Designing a nanobody against a bacterial TfoX/Sxy family protein

The site on this bacterial TfoX/Sxy family protein posed a problem of mixed chemistry. Its helices presented leucine, valine and tryptophan among many acidic side chains and a few lysines. A binder had to cover the nonpolar surface without burying charges unpaired. All structures and binding outcomes here came from computation, and none was measured.

Target sequence: MNDLLAGLPALTHRRMFGAYGLYSAGRFFAIIDDGTLYLKADEALKEEFKEAGSIVFSYPMKDGEVATLNYWSLPEEALEDHELAKVWALKSIAIANPPKKR

Starting nanobody: QVQLQESGGGLVQAGSSLRLACAATGSTSSIVAMGWYRQAPGKQRGMVAIITKSGRAGYADSVKGRFTISRDNAKNTVYLQMNSLKPEDTATYYCHALSDLSVYGLGDAISYWGQGTQVTVSS

Here is the predicted structure of the unmutated complex.
């Protein structure tokens, strides 16, 4: 995962319930869950992910229902292609909230 | 700054082919990928194809096997070969370039867009 996203500025991670959140220069843009990378989307970017065959991040709730977040799996072509993976990551970083000012 | 100039759109019958071209000028050294998007009336702009500097390509599922993106790095030009066109491919096609400014400490990518070229496929 880190090799696939090499070259992103200030890449950091933080533990979340059963997953990891990824930050680039303070922008939260991705989730890693069970070895799968999911990238942050807005309404326009999610359509690009759908077009590329990506799946939405989902998780089970206590009552057995499934919840989703607007984070989408890295397209299959990008899984072993650093350049394509970086393109998708940059798209997610660009729509992510800017880091809070100190 | 980057400017993008599209060409090659038109009106064709279903089953026909078209080849779009997009030339990039200006500050092109930071471009990490170029591609094509399309927007039909009443729909959101959707991705069609992306190509990296080294020629690695990604496609929307709806165009795989029919469309091919290619790149001439010497001319900073990308092409979209569109074969077996369908009426559903009717849209304004936009060239896109993604510049990565993160190596300069900016932390963001910048998108540049062309003005669009119309492709109309009649049945």
């Amino acid at each position: 995962m880190n090799d696939l996203l090499a070259g992103l500025p200030a890449l950091t991670h933080r533990r979340m319930f059963g997953a990891y959140g990824l930050y680039s220069a303070g922008r939260f843009f991705a989730i890693i869950d069970d070895g799968t990378l999911y990238l942050k989307a807005d309404e326009a970017l999610k359509e690009e992910f759908k077009e590329a065959g990506s799946i939405v991040f989902s998780y089970p709730m206590k009552d057995g229902e499934v919840a989703t977040l607007n984070y989408w799996s890295l397209p299959e072509e990008a899984l072993e292609d650093h350049e394509l993976a970086k393109v998708w990551a940059l798209k997610s970083i660009a729509i992510a909230n800017p880091p809070k000012k100190r | 700054q980057v400017q993008l100039q599209e060409s090659g759109g038109g009106l064709v019958q279903a089953g026909s082919s078209l080849r779009l071209a997009c030339a990039a000028t200006g500050s092109t050294s930071s471009i990490v990928a170029m591609g094509w998007y399309r927007q039909a009336p009443g729909k959101q702009r959707g991705m069609v194809a992306i190509i990296t500097k080294s020629g690695r390509a990604g496609y929307a599922d709806s165009v795989k096997g029919r469309f091919t993106i290619s790149r001439d790095n010497a001319k900073n030009t990308v092409y979209l070969q569109m074969n077996s066109l369908k009426p559903e491919d009717t849209a304004t096609y936009y060239c896109h370039a993604l510049s990565d400014l993160s190596v300069y400490g900016l932390g963001d990518a910048i998108s540049y867009w062309g003005q669009g070229t119309q492709v109309t496929v009649s049945s």

Residues are numbered sequentially along each chain, not by an antibody scheme. Every replacement was in the nanobody, and each variant was built on and compared with the current lead, initially the starting design.

1. Gly107→Thr added a side chain in CDR3, where glycine had only grazed target Pro9 and Ile93. Predicted binding was essentially unchanged, and the replacement was not kept. Threonine packed against both residues and hydrogen-bonded to target Ser24, so additional contacts did not guarantee a gain.

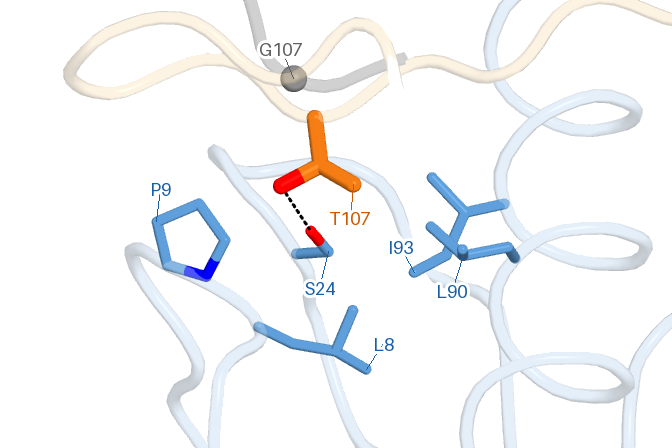
Gly107→Thr near target Pro9, Ser24 and Ile93, with the old side chain gray, the new one orange and target residues blue. Each close-up shows one of several predicted models, with close polar atoms joined by dashes; the text follows the consensus of the predictions, so the two can differ.

2. Thr52→Tyr altered a CDR2 residue that hydrogen-bonded to target Glu83 and rested against Glu83 and Leu84. The replacement was computed to be strongly unfavorable. No reliable binding arrangement emerged, perhaps because the ring could not fit where threonine had held its hydroxyl close to the carboxylate.

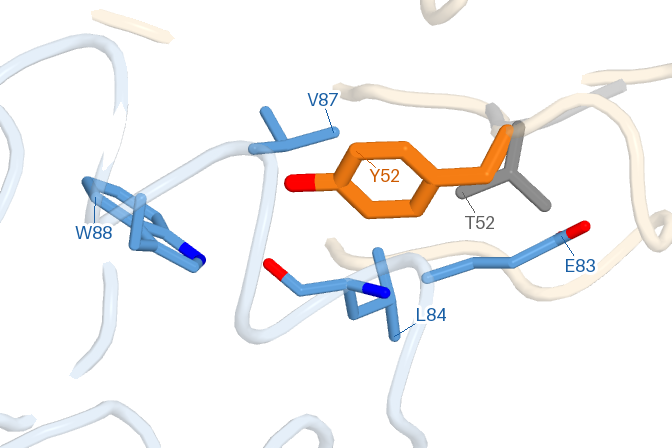
Thr52→Tyr laid onto the earlier design's pose, with target Glu83, Leu84, Val87 and Trp88.

3. Gly58→Arg placed a long cation in CDR2, at a position that had barely reached target Leu84. Predicted binding improved, and this became the current lead. Arginine formed a salt bridge with target Glu77 and packed against Ala52, which probably explained the gain. Elsewhere, binder Val32 met target Leu90 and the backbone of binder Lys53 bonded to Glu83, although some contacts were lost, including that of binder Met47 with target Trp88.

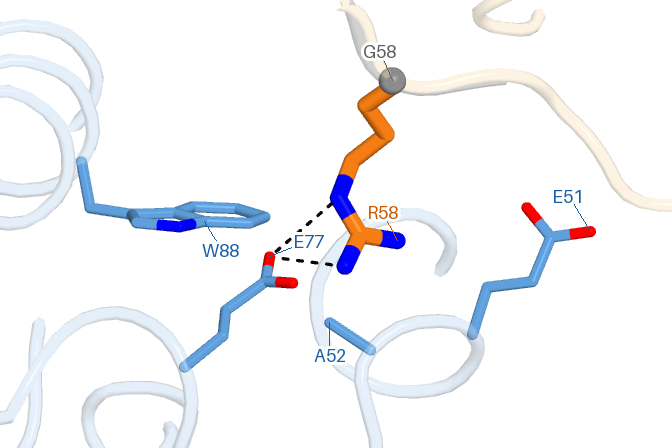
Gly58→Arg, with the old binder laid onto the new pose, near target Glu51, Ala52, Glu77 and Trp88.

4. Arg58→Gly/Ser102→Gln removed the arginine paired with target Glu77 and lengthened a CDR3 residue lying against target Pro9. Together they greatly reduced predicted binding. The pose shifted, the salt bridge vanished, and glutamine found no stable partner. Losing arginine probably mattered, but the two effects were not separated.

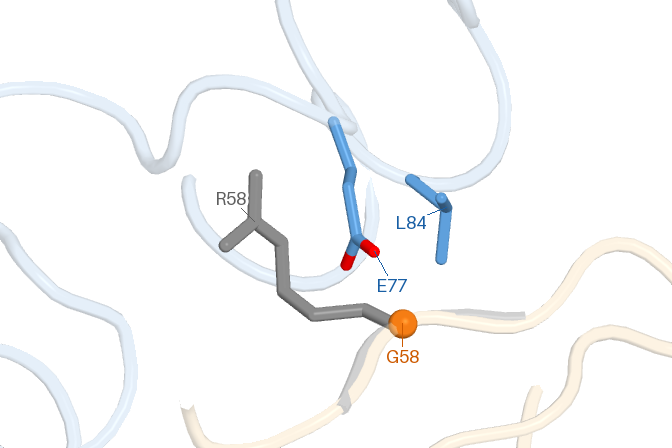
Arg58→Gly, with the old binder laid onto the new pose, near target Glu77 and Leu84.

5. Arg58→Ala, made alone, cut back the side chain that reached target Ala52 and Glu77. This was computed to be unfavorable, so arginine stayed. Alanine only brushed target Leu84, and the pose shifted. The position evidently needed more than a methyl group, most likely reach and positive charge.

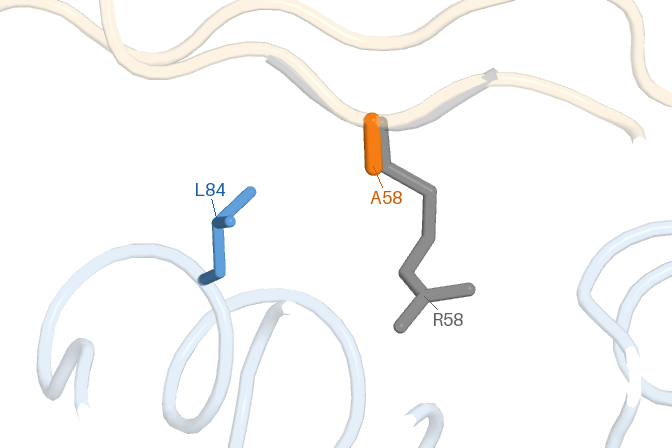
Arg58→Ala, with the old binder laid onto the new pose, beside target Leu84.

6. Lys53→Arg exchanged cations at a CDR2 position whose backbone hydrogen-bonded to target Glu83. Predicted binding stayed about level, and lysine was retained. Arginine made the same bond, as expected of a main-chain contact.

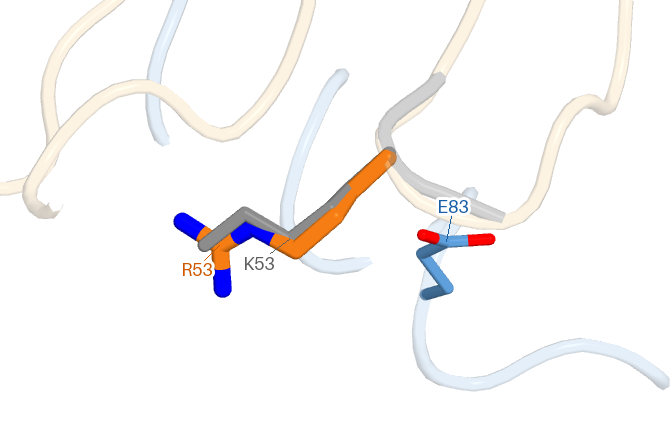
Lys53→Arg beside target Glu83.

7. Asp108→Gly removed a CDR3 side chain that touched and hydrogen-bonded to target Asn97. The computed effect was neutral, and the current lead stood. The glycine backbone bonded to target Ser24 instead, apparently an even trade.

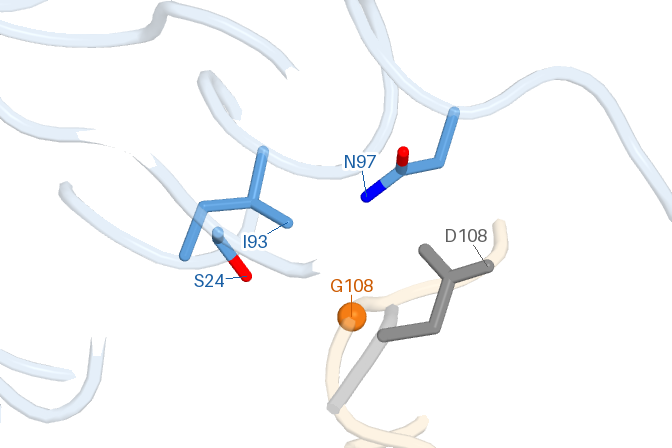
Asp108→Gly near target Ser24, Ile93 and Asn97.

8. Leu98→Phe enlarged a CDR3 residue nestled against target Val87, Leu90 and Lys91. Predicted binding fell sharply, and the complex could not be modelled with confidence. Both side chains were hydrophobic, so the likely difficulty was shape: a rigid ring in a space suited to branched leucine.

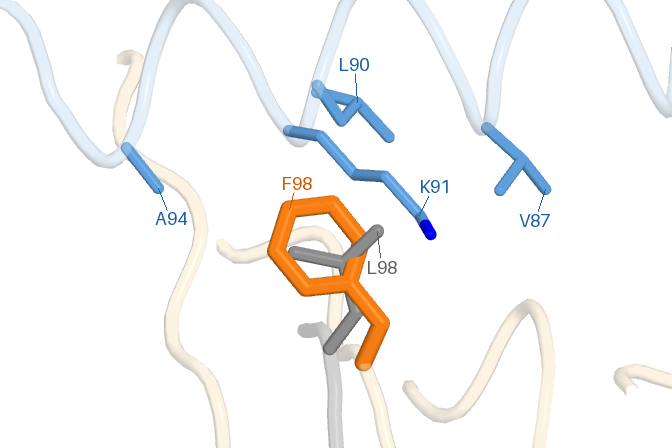
Leu98→Phe among target Val87, Leu90, Lys91 and Ala94.

9. Ile50→Tyr/Leu106→Arg changed a CDR2 residue that now only skimmed target Val87 and Lys91, and a CDR3 residue with no lasting target contact. The pair was computed to be favorable, and both entered the current lead. Tyrosine packed against Val87 and Lys91, whereas arginine just grazed target Pro9 and Ala25. A ring filling spare room was a plausible explanation, but neither replacement was tested alone.

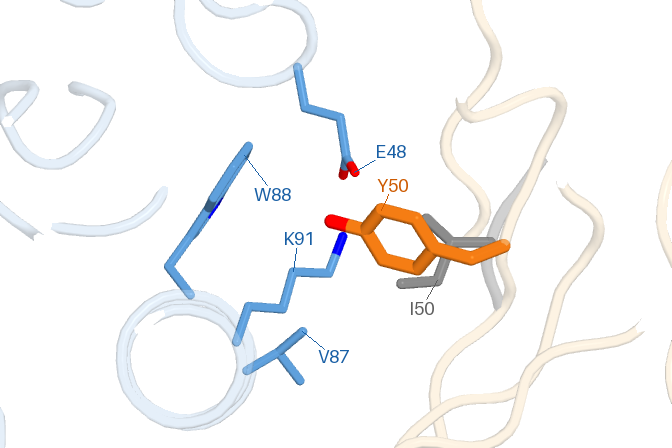
Ile50→Tyr near target Glu48, Val87, Trp88 and Lys91.

10. Arg56→Ile/Leu98→Phe replaced the CDR2 arginine that paired with target Asp81 and lay on Leu84, along with the leucine against target Val87, Leu90 and Lys91. Predicted binding was much reduced, with no dependable pose. Phe98 had already had that effect alone, so the cost of losing Arg56 remained unknown.

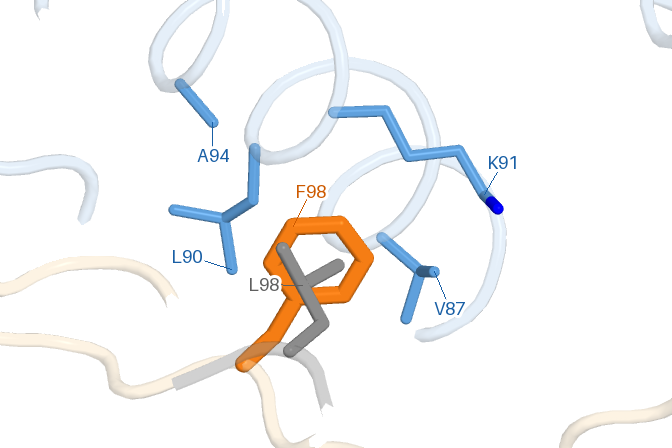
Leu98→Phe with target Val87, Leu90, Lys91 and Ala94.

11. Ile110→Thr put a smaller, polar residue where CDR3 touched target Pro99. Predicted binding hardly moved, and isoleucine remained. Threonine made only glancing contact with target Ala94, and binder Tyr37 stopped packing against target Glu48. The Pro99 contact seemed dispensable.

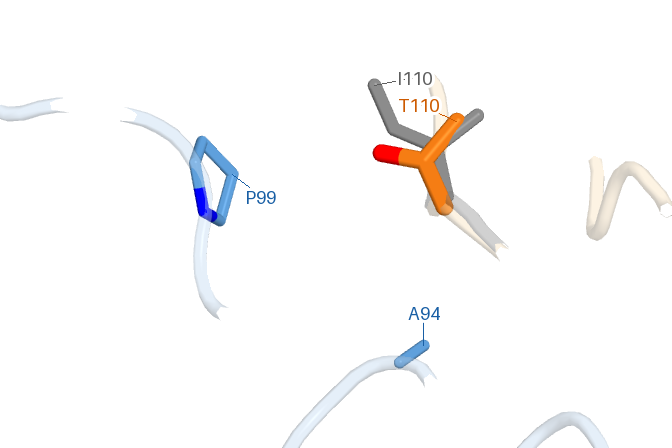
Ile110→Thr near target Ala94 and Pro99.

12. Ala33→Gly deleted a CDR1 methyl group resting on target Val87. The change reduced predicted binding and was dropped. Glycine made no steady contact, and binder Tyr50 also lost its packing on Val87. A new salt bridge from binder Arg56 to target Glu77 apparently could not compensate for uncovering the valine.

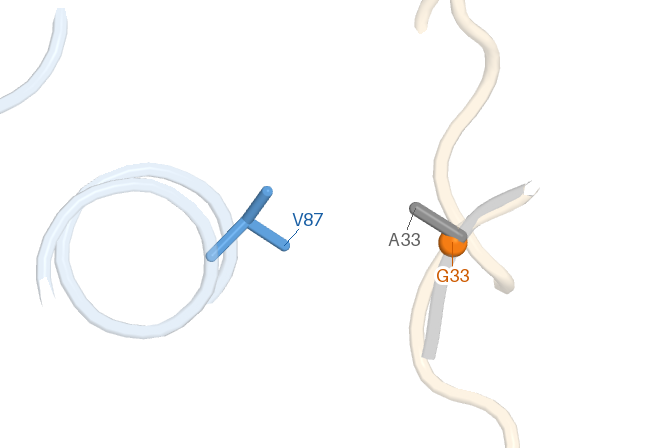
Ala33→Gly beside target Val87.

13. Asp108→Gly was tried again, now alongside Tyr50 and Arg106, where the aspartate formed a salt bridge with target Arg27. This time it was computed to be favorable, and it joined the current lead. The Gly108 backbone bonded to target Ser24, while binder Gly107 lost its bond to that residue. The contacts did not explain the gain, but comparison with variant 7 suggested that a replacement's value depended on its background.

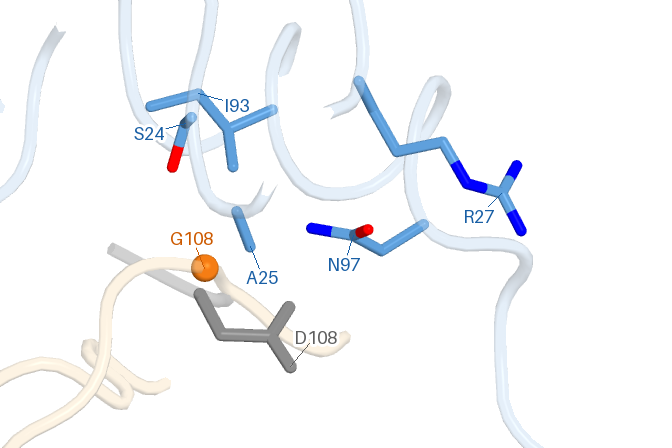
Asp108→Gly near target Ser24, Ala25, Arg27, Ile93 and Asn97.

14. Ser102→Leu made the CDR3 residue against target Pro9 larger and nonpolar. Predicted binding was reduced, and serine stayed. Leucine still packed on Pro9, so the contacts offered no clear reason. A preference for a small residue would fit both this result and variant 4.

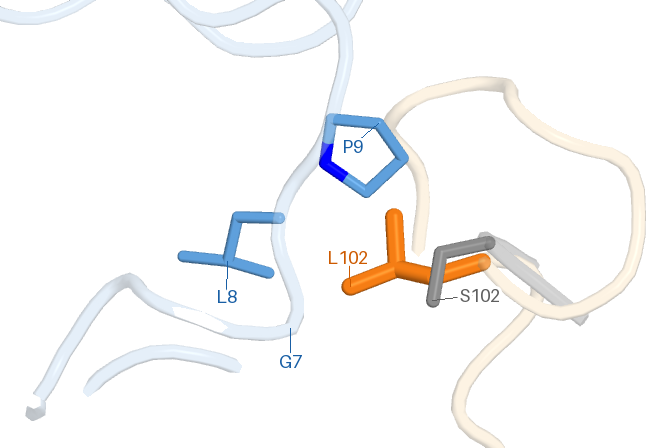
Ser102→Leu near target Gly7, Leu8 and Pro9.

15. Tyr59→Asn/Ala109→Gly combined a CDR2 position lacking steady target contact with a CDR3 alanine seated against target Leu90, Ile93 and Ala94. The combination was computed to be unfavorable. Asparagine likewise found no partner, glycine barely met the alanine's former neighbors, and binder Tyr50 lost its packing on target Val87. The missing methyl was a likely cause, although Tyr59 might have supported the nanobody's own structure.

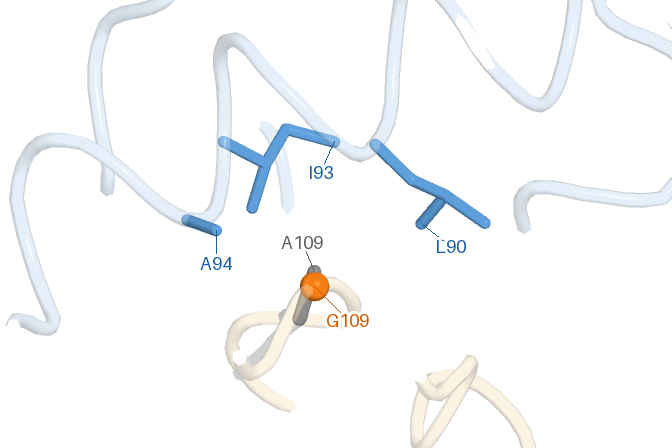
Ala109→Gly beside target Leu90, Ile93 and Ala94.

16. Ser54→Thr/Leu98→Tyr altered a CDR2 serine bonded to target Glu83 through both backbone and side chain, and the leucine against target Val87, Leu90 and Lys91. Predicted binding dropped steeply. Threonine kept the side-chain bond, but the backbone bonds from binder positions 53 and 54 disappeared, and tyrosine no longer packed on Val87. A poorly fitting ring would agree with variant 8, though threonine could have shared the blame.

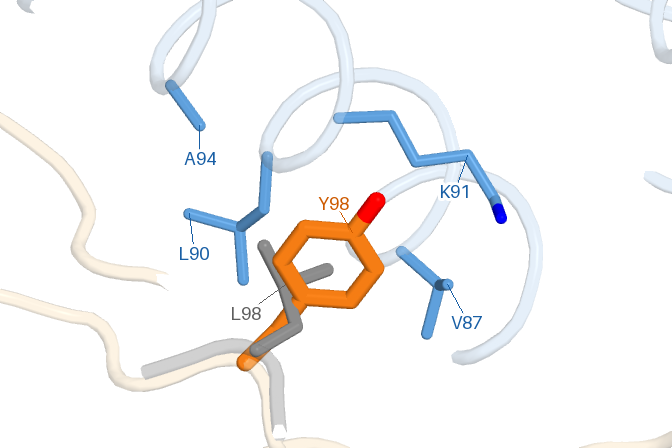
Leu98→Tyr among target Val87, Leu90, Lys91 and Ala94.

The best design overall was variant 13, carrying Ile50→Tyr/Gly58→Arg/Leu106→Arg/Asp108→Gly. Its predicted binding was greatly improved over the start, and its interface was modelled with confidence.

Final nanobody: QVQLQESGGGLVQAGSSLRLACAATGSTSSIVAMGWYRQAPGKQRGMVAYITKSGRARYADSVKGRFTISRDNAKNTVYLQMNSLKPEDTATYYCHALSDLSVYGRGGAISYWGQGTQVTVSS

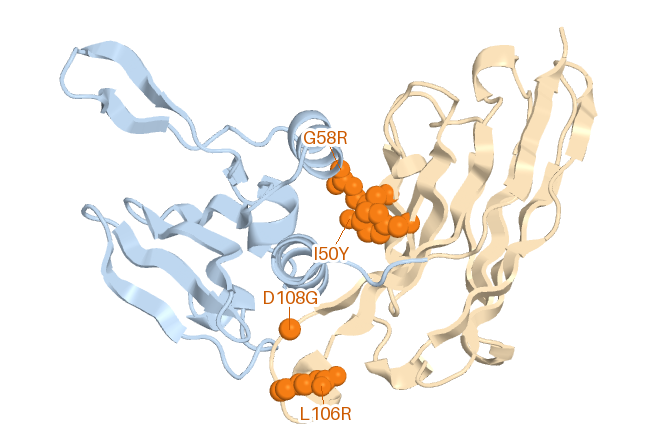
The final complex, with the target pale blue, the binder pale orange and the side chains that differ from the start as orange spheres.

The predictions favored closely fitted nonpolar cover for target Val87, Leu90, Ile93 and Ala94, supplied by binder Ala33, Leu98 and Ala109. Tyr50 added packing on target Val87 and Lys91, though its benefit was seen only together with Arg106.

Around this patch, they favored a long cation at binder position 58 for target Glu77, and small hydroxyl residues at 52 and 54 for target Glu83. Binder Arg56 and Asp100 paired with target Asp81 and Lys86, but were never tested individually. In CDR3, serine was preferred at 102, and glycine at 108 once Tyr50 and Arg106 were present.

The predictions argued against aromatic rings at 52 or 98, shortening Arg58, enlarging Ser102, and removing the methyl group at 33 or, less certainly, at 109.